# Shaping a minibinder against the exodeoxyribonuclease 7 small subunit

The target is the small subunit of exodeoxyribonuclease 7, a bacterial enzyme that degrades single-stranded DNA. Its binding site ran along two helices and the short acidic loop joining them, and the binder, a 91-residue minibinder, laid two helices of its own against it. All structures and binding outcomes here were predicted computationally, and none was measured in an experiment.

Target sequence: MAKTFEEMMQQLESIVKALDDEQVSLEKSIELYEQGVKLSQACQVKLTEAEEKITKLNSTEETTNE

Starting binder: MSEEAARRLRKKRLIRAFLLIMFRALEEMARVLEEPGYSPEEKKRIVGRKIKKIKRAKEGGGELREVVLRFIEREEREHPLPLEEEARRRR

Each mutant was made from the current lead, the best design up to that point, and compared with it. Swaps always refer to binder residues.

## The two ends of the interface

The first mutant, P40Q + K44Y, changed the start of binder helix 2, where Pro40 rested against target Asn58 and Lys44 against target Glu51. Binding after these swaps was predicted to be much weaker, and the starting design remained the lead. No reliable bound arrangement emerged. Losing a rigid proline or a positive charge beside a glutamate could have mattered, but the two effects could not be separated.

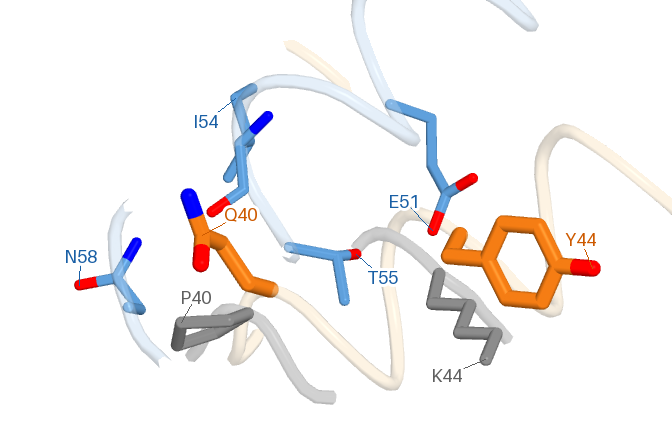
K44Y and P40Q are laid onto the earlier pose near target Glu51, Ile54 and Asn58, with old side chains gray, new ones orange and target residues blue. Throughout, dashed lines are the polar contacts of just the one model drawn; a bond that most other predictions lack is treated as absent in the text.

In K11Q + E76R, binder Lys11 had leaned on target Leu26, while binder Glu76 had no lasting partner. What the pair did to predicted binding was strengthen it greatly, and this mutant became the current lead. Gln11 still touched target Leu26, and Arg76 made no steady contact. Among the shifts elsewhere, binder Lys58 gained a hydrogen bond to target Gln41 and binder Arg16 reached target Val16. Replacing a glutamate with arginine may have suited this acidic target, though neither swap could be credited alone.

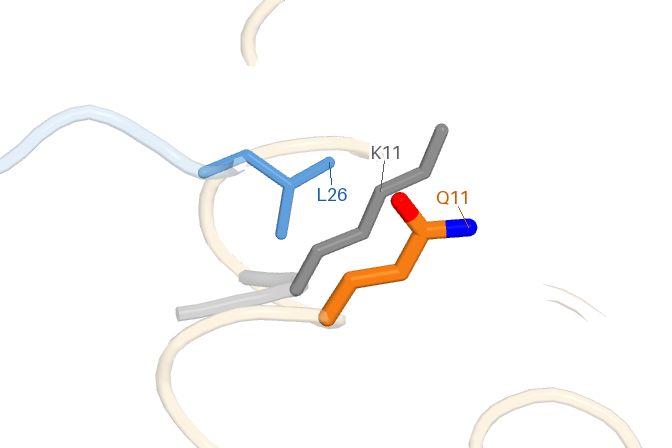
K11Q is shown beside target Leu26.

## The central face and its borders

L26F altered a binder leucine that sat among target Met9, Ser40, Cys43, Gln44 and Leu47, touching both target helices. There was reason to expect much weaker binding from this swap, and it was dropped. The binder could no longer be placed with confidence, plausibly because a broad, rigid ring did not fit the space that leucine had filled.

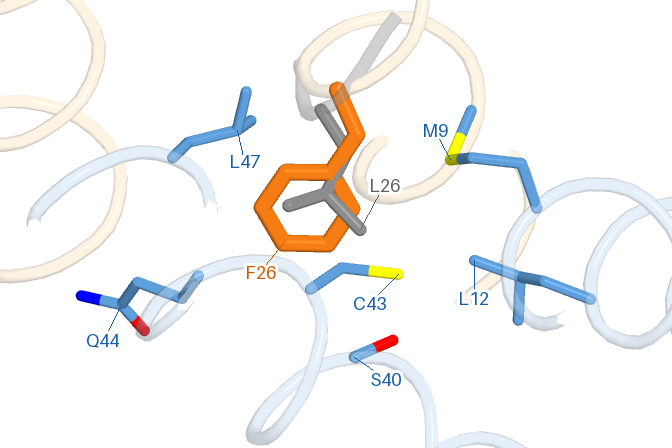
L26F is shown among target Met9, Leu12, Ser40, Cys43, Gln44 and Leu47.

L33F + K43N changed binder Leu33, which lay against target Leu47 and Glu51, and binder Lys43, which grazed target Glu51 and Ile54. This variant was predicted to engage the target far less strongly than the current lead did, and was set aside. It gave no trustworthy complex. Crowding by the ring and loss of charge near the target glutamate were both possible causes.

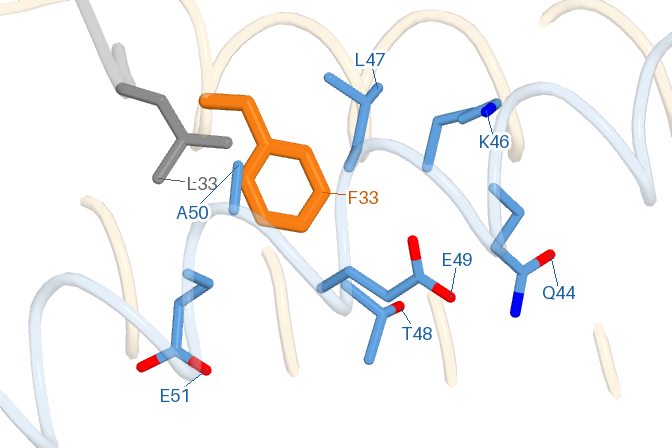
L33F is laid onto the earlier pose near target Leu47, Thr48 and Glu51.

L64F + F71V replaced binder Leu64, which touched target Tyr33, and binder Phe71, which had no regular contact. Binding after the two swaps was computed to be much weaker, so neither was kept. Val71 reached target Ile30, but Phe64 had no steady hold on the target. The binder also lost its Lys58 hydrogen bond and the contact of Val68 with target Ile30, suggesting that helix 2 sat less well.

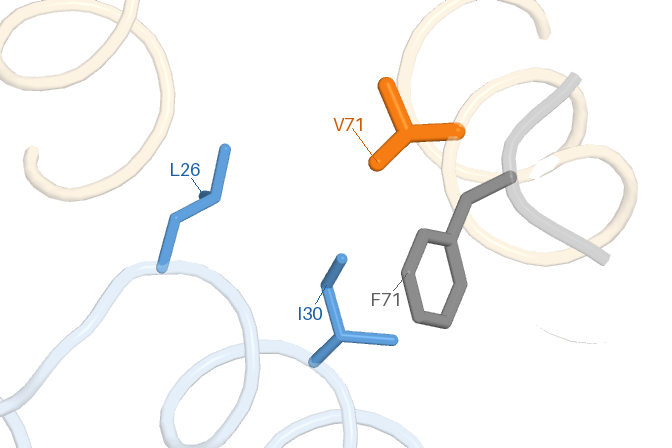
F71V is shown near target Leu26 and Ile30, with the old binder laid onto the new pose.

Next came R16N + L19Y. Binder Arg16 lay across target Val16 and Leu19 and formed a salt bridge with target Asp20, while binder Leu19 met target Tyr33 and Gly36. The modelled effect was to weaken binding greatly, and the lead stood. No dependable pose remained. Asparagine lacks arginine's reach and charge, and tyrosine may have been too large for the shallow spot over the glycine.

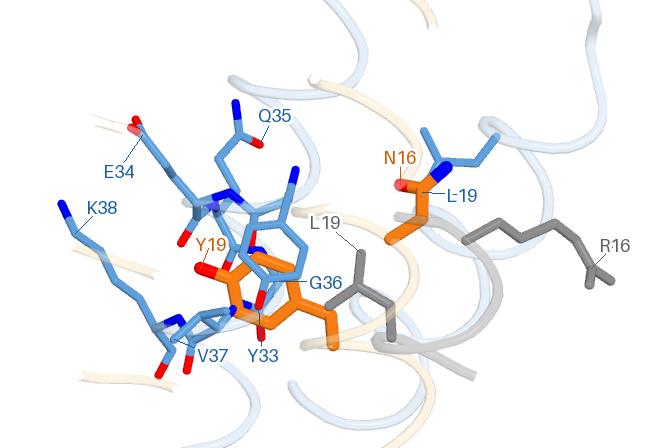
L19Y and R16N are laid onto the earlier pose near target Leu19, Tyr33, Gly36 and Val37.

K12L + L20I involved binder Lys12, which hydrogen-bonded to the backbone of target Glu22 and Val24 and touched target Leu26, and binder Leu20, which touched target Val16. There was reason to expect far weaker binding, and the pair was discarded. The binder's position became uncertain. A leucine side chain cannot donate hydrogen bonds to the loop, a likely cost, although the branching of isoleucine next to the backbone could also have disturbed the helix.

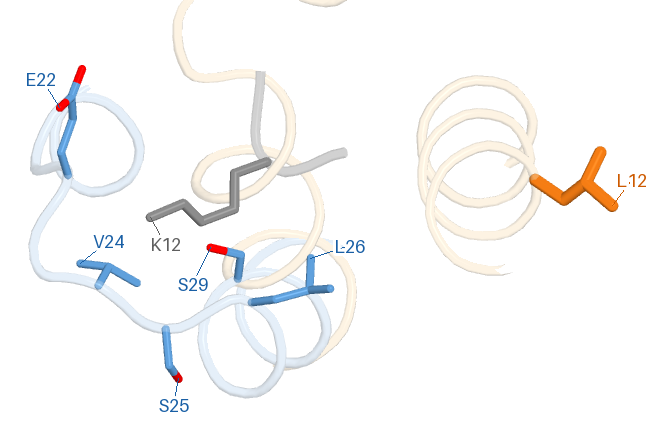
K12L is laid onto the earlier pose beside target Glu22, Val24 and Leu26.

F23Y + L26M changed binder Phe23, which covered target Met9, Leu12 and Glu13, and revisited binder Leu26 between the target helices. In the prediction, this variant engaged the target much less strongly than the current lead did, and it went no further. Tyr23 kept its neighbours and added a hydrogen bond to target Glu13, while target Gln44 lost contact with binder positions 26 and 51. A flexible methionine or a partly buried hydroxyl may have cost more than the new bond returned.

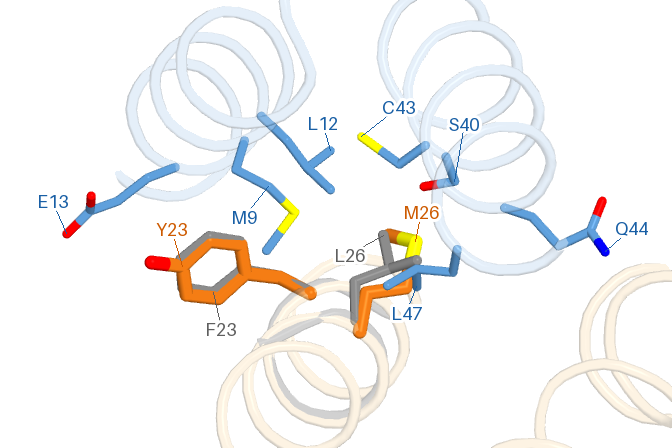
L26M and F23Y are shown with target Met9, Glu13, Ser40, Gln44 and Leu47.

## The arginines beside the target loop

R13I replaced a binder arginine that formed a salt bridge with target Glu22. Binding after R13I was predicted to be much weaker, so the arginine stayed. The mutant had no convincing placement, probably because a short nonpolar side chain offered nothing to the acidic loop.

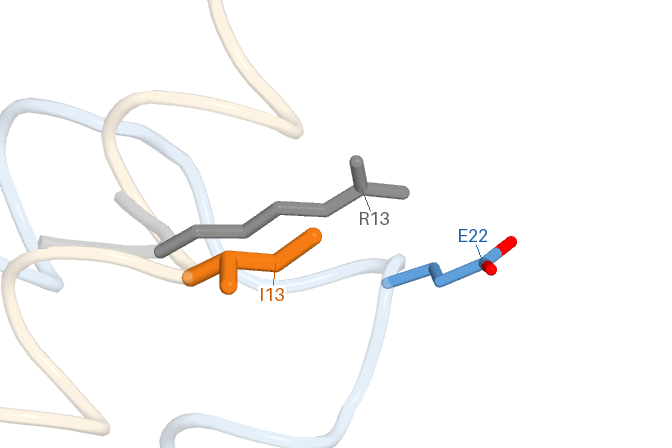
R13I is shown beside target Glu22.

R16M changed only binder Arg16, the partner of target Val16, Leu19 and Asp20. What it did to computed binding was weaken it sharply, and it was not retained. Again the complex was poorly defined. Methionine preserves much of arginine's nonpolar length, so this result, in line with the earlier asparagine mutant, suggested that the charged tip mattered.

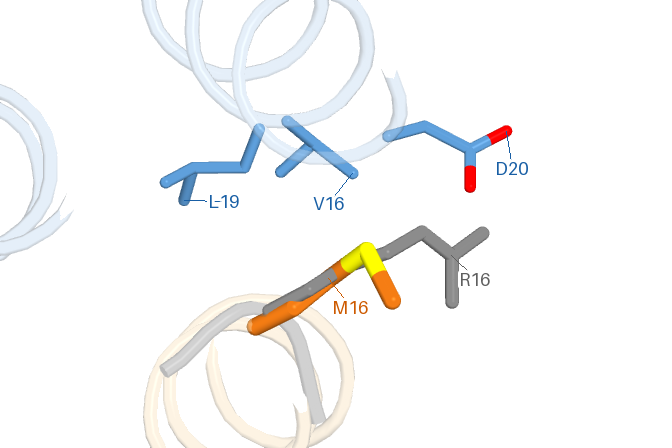
R16M is shown with target Val16, Leu19 and Asp20.

## Along the target's second helix

In M29H + I72Q, binder Met29 had rested on target Leu47, and binder Ile72 had no consistent contact. There was reason to expect these swaps to make binding much weaker, and the lead was unchanged. His29 still met target Leu47 and Gln72 hydrogen-bonded to target Glu34, but the bond from binder Lys58 to target Gln41 was among the contacts lost. Polar histidine may have been a poorer partner for leucine, although its effect was not isolated.

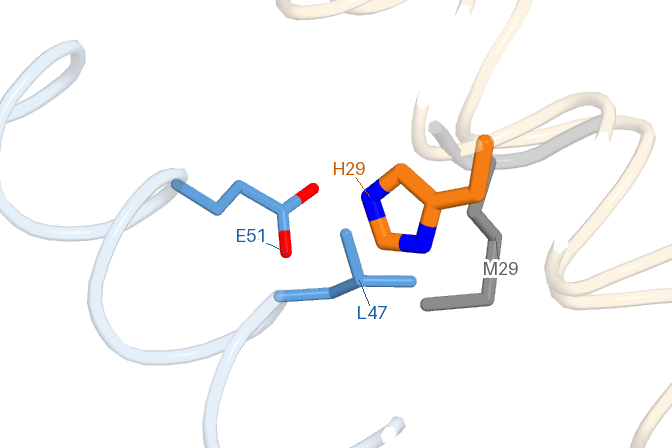
M29H is shown near target Leu47 and Glu51.

F18N replaced a binder phenylalanine that only brushed target Tyr33. The variant was predicted to engage the target more strongly than the current lead did, and took its place. Asn18 also just brushed the tyrosine, so the contacts did not explain the gain. Perhaps a small polar residue suited this edge better than a large, little-used ring.

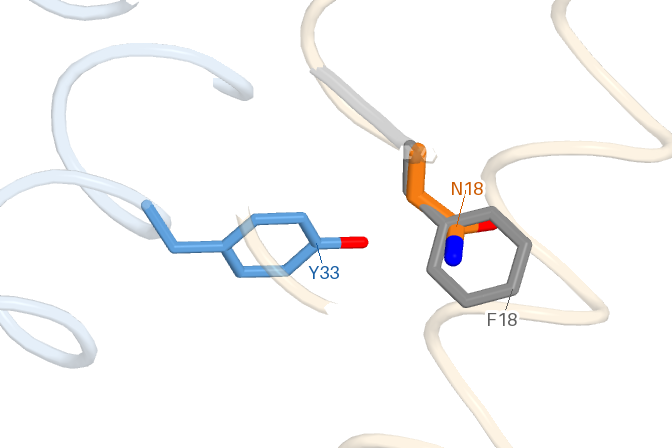
F18N is shown beside target Tyr33.

R10E + I51V reversed the charge of binder Arg10, which had no steady partner, and shortened binder Ile51, which touched target Gln44. Binding after the pair was modelled as stronger, and both swaps were carried forward. Glu10 made no lasting contact, and Val51 stayed on target Gln44. Binder Lys12 gained a hydrogen bond to the backbone of target Asp21, binder Asn18 settled against target Tyr33, and binder Arg76 formed a salt bridge with target Glu27. Either swap might have allowed this apparent reseating.

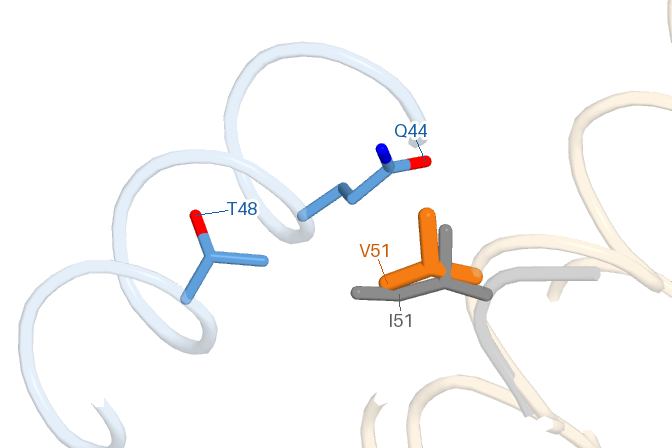
I51V is shown near target Gln44 and Thr48.

I15L moved a methyl branch on binder Ile15, which nestled against target Leu19, Ile30 and Tyr33. Its predicted effect was to leave binding about as it was, so the lead kept isoleucine. Leu15 traded target Leu19 for target Ser29, and binder Leu69 reached target Ile30. The binder lost its hydrogen bond to the backbone of target Glu22 and its salt bridge with target Asp20. New packing may have offset these losses, and that salt bridge appeared dispensable here, with the arginine itself still present.

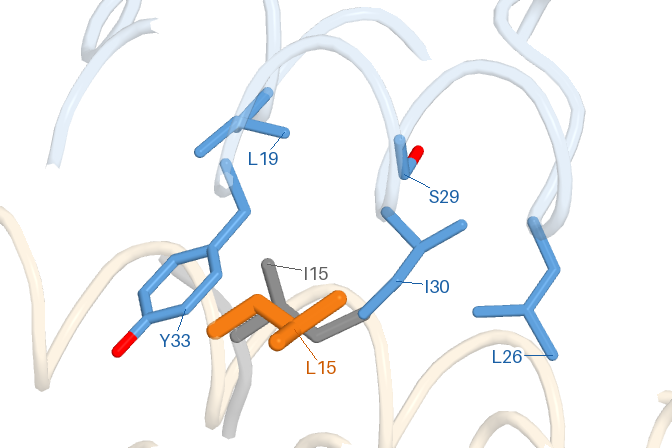
I15L is shown among target Leu19, Leu26, Ser29, Ile30 and Tyr33.

V47W enlarged a binder valine that touched target Glu51. There was reason to expect weaker binding, and valine was kept. Trp47 reached target Leu47 as well, but binder Leu19 lost target Leu12 and Val16, and binder Met22 lost target Val37. The bulky ring may have gained its local contact by levering the central face away.

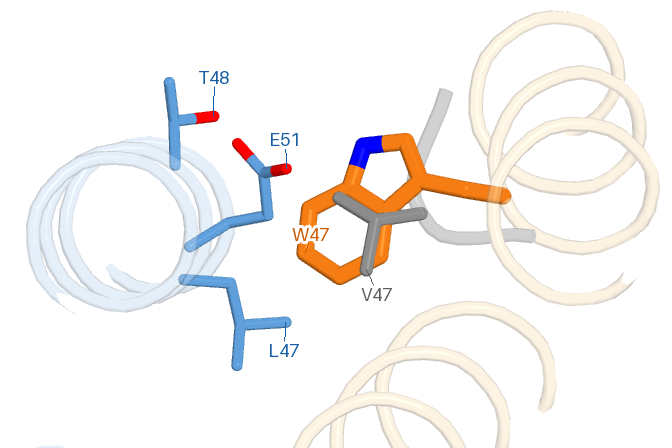
V47W is shown near target Leu47, Thr48 and Glu51.

R8Q + I54V shortened binder Arg8, which lay on target Leu26, and binder Ile54, which skimmed target Ser40 and Gln44. This variant was computed to engage the target less strongly than the current lead did, and was not adopted. Gln8 made only slight contact with target Leu26, and Val54 skimmed only target Gln44. Lost reach at either position could have been responsible.

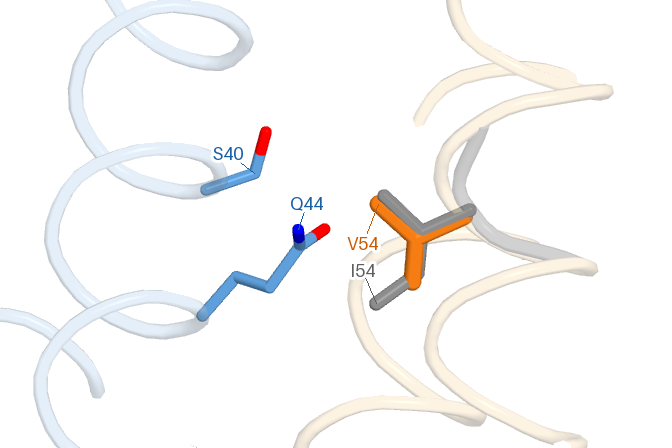
I54V is shown beside target Ser40 and Gln44.

## What the target wants from a binder

The best design overall carried R10E + K11Q + F18N + I51V + E76R. It was predicted to bind far more strongly than the starting design, with a confidently modelled interface.

Final binder: MSEEAARRLEQKRLIRANLLIMFRALEEMARVLEEPGYSPEEKKRIVGRKVKKIKRAKEGGGELREVVLRFIERERREHPLPLEEEARRRR

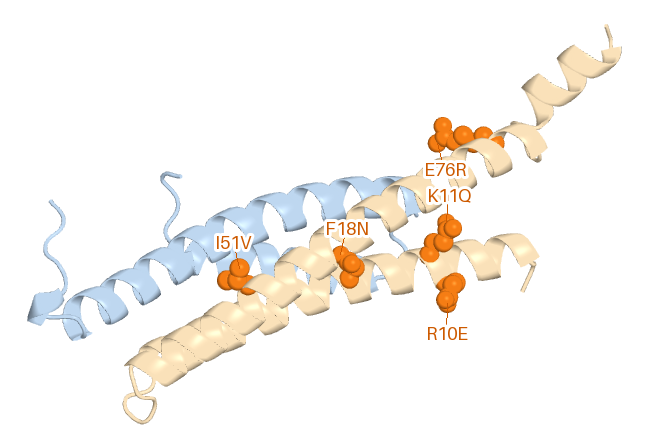
The whole final complex is shown with the target pale blue, the binder pale orange and the side chains that differ from the start as orange spheres.

The predictions favored a closely fitted nonpolar stripe on binder helix 1: Ile15, Leu19, Phe23, Leu26, Met29 and Leu33. Position 15 accepted leucine about equally well, whereas position 26, between the target helices, did best with leucine. Near the acidic loop they favored long, positive binder side chains, with Lys12 bonding to the target backbone and arginines at positions 13 and 16.

Binder helix 2 supported this face with small valines at 47 and 51, a hydrogen bond from Lys58 to target Gln41, and salt bridges from Arg65 and Arg76 to target Glu34 and Glu27. At binder position 18 the predictions preferred a small polar asparagine, which hydrogen-bonded to target Tyr33 in the final design.

They disfavored larger aromatic rings at binder positions 26 and 47, and possibly at 19, 33 and 64, where rings were tried only alongside other swaps. They also disfavored removing positive charge beside the loop. A new hydrogen bond or local contact was not enough to improve predicted binding in mutants that gave up established packing across the central face.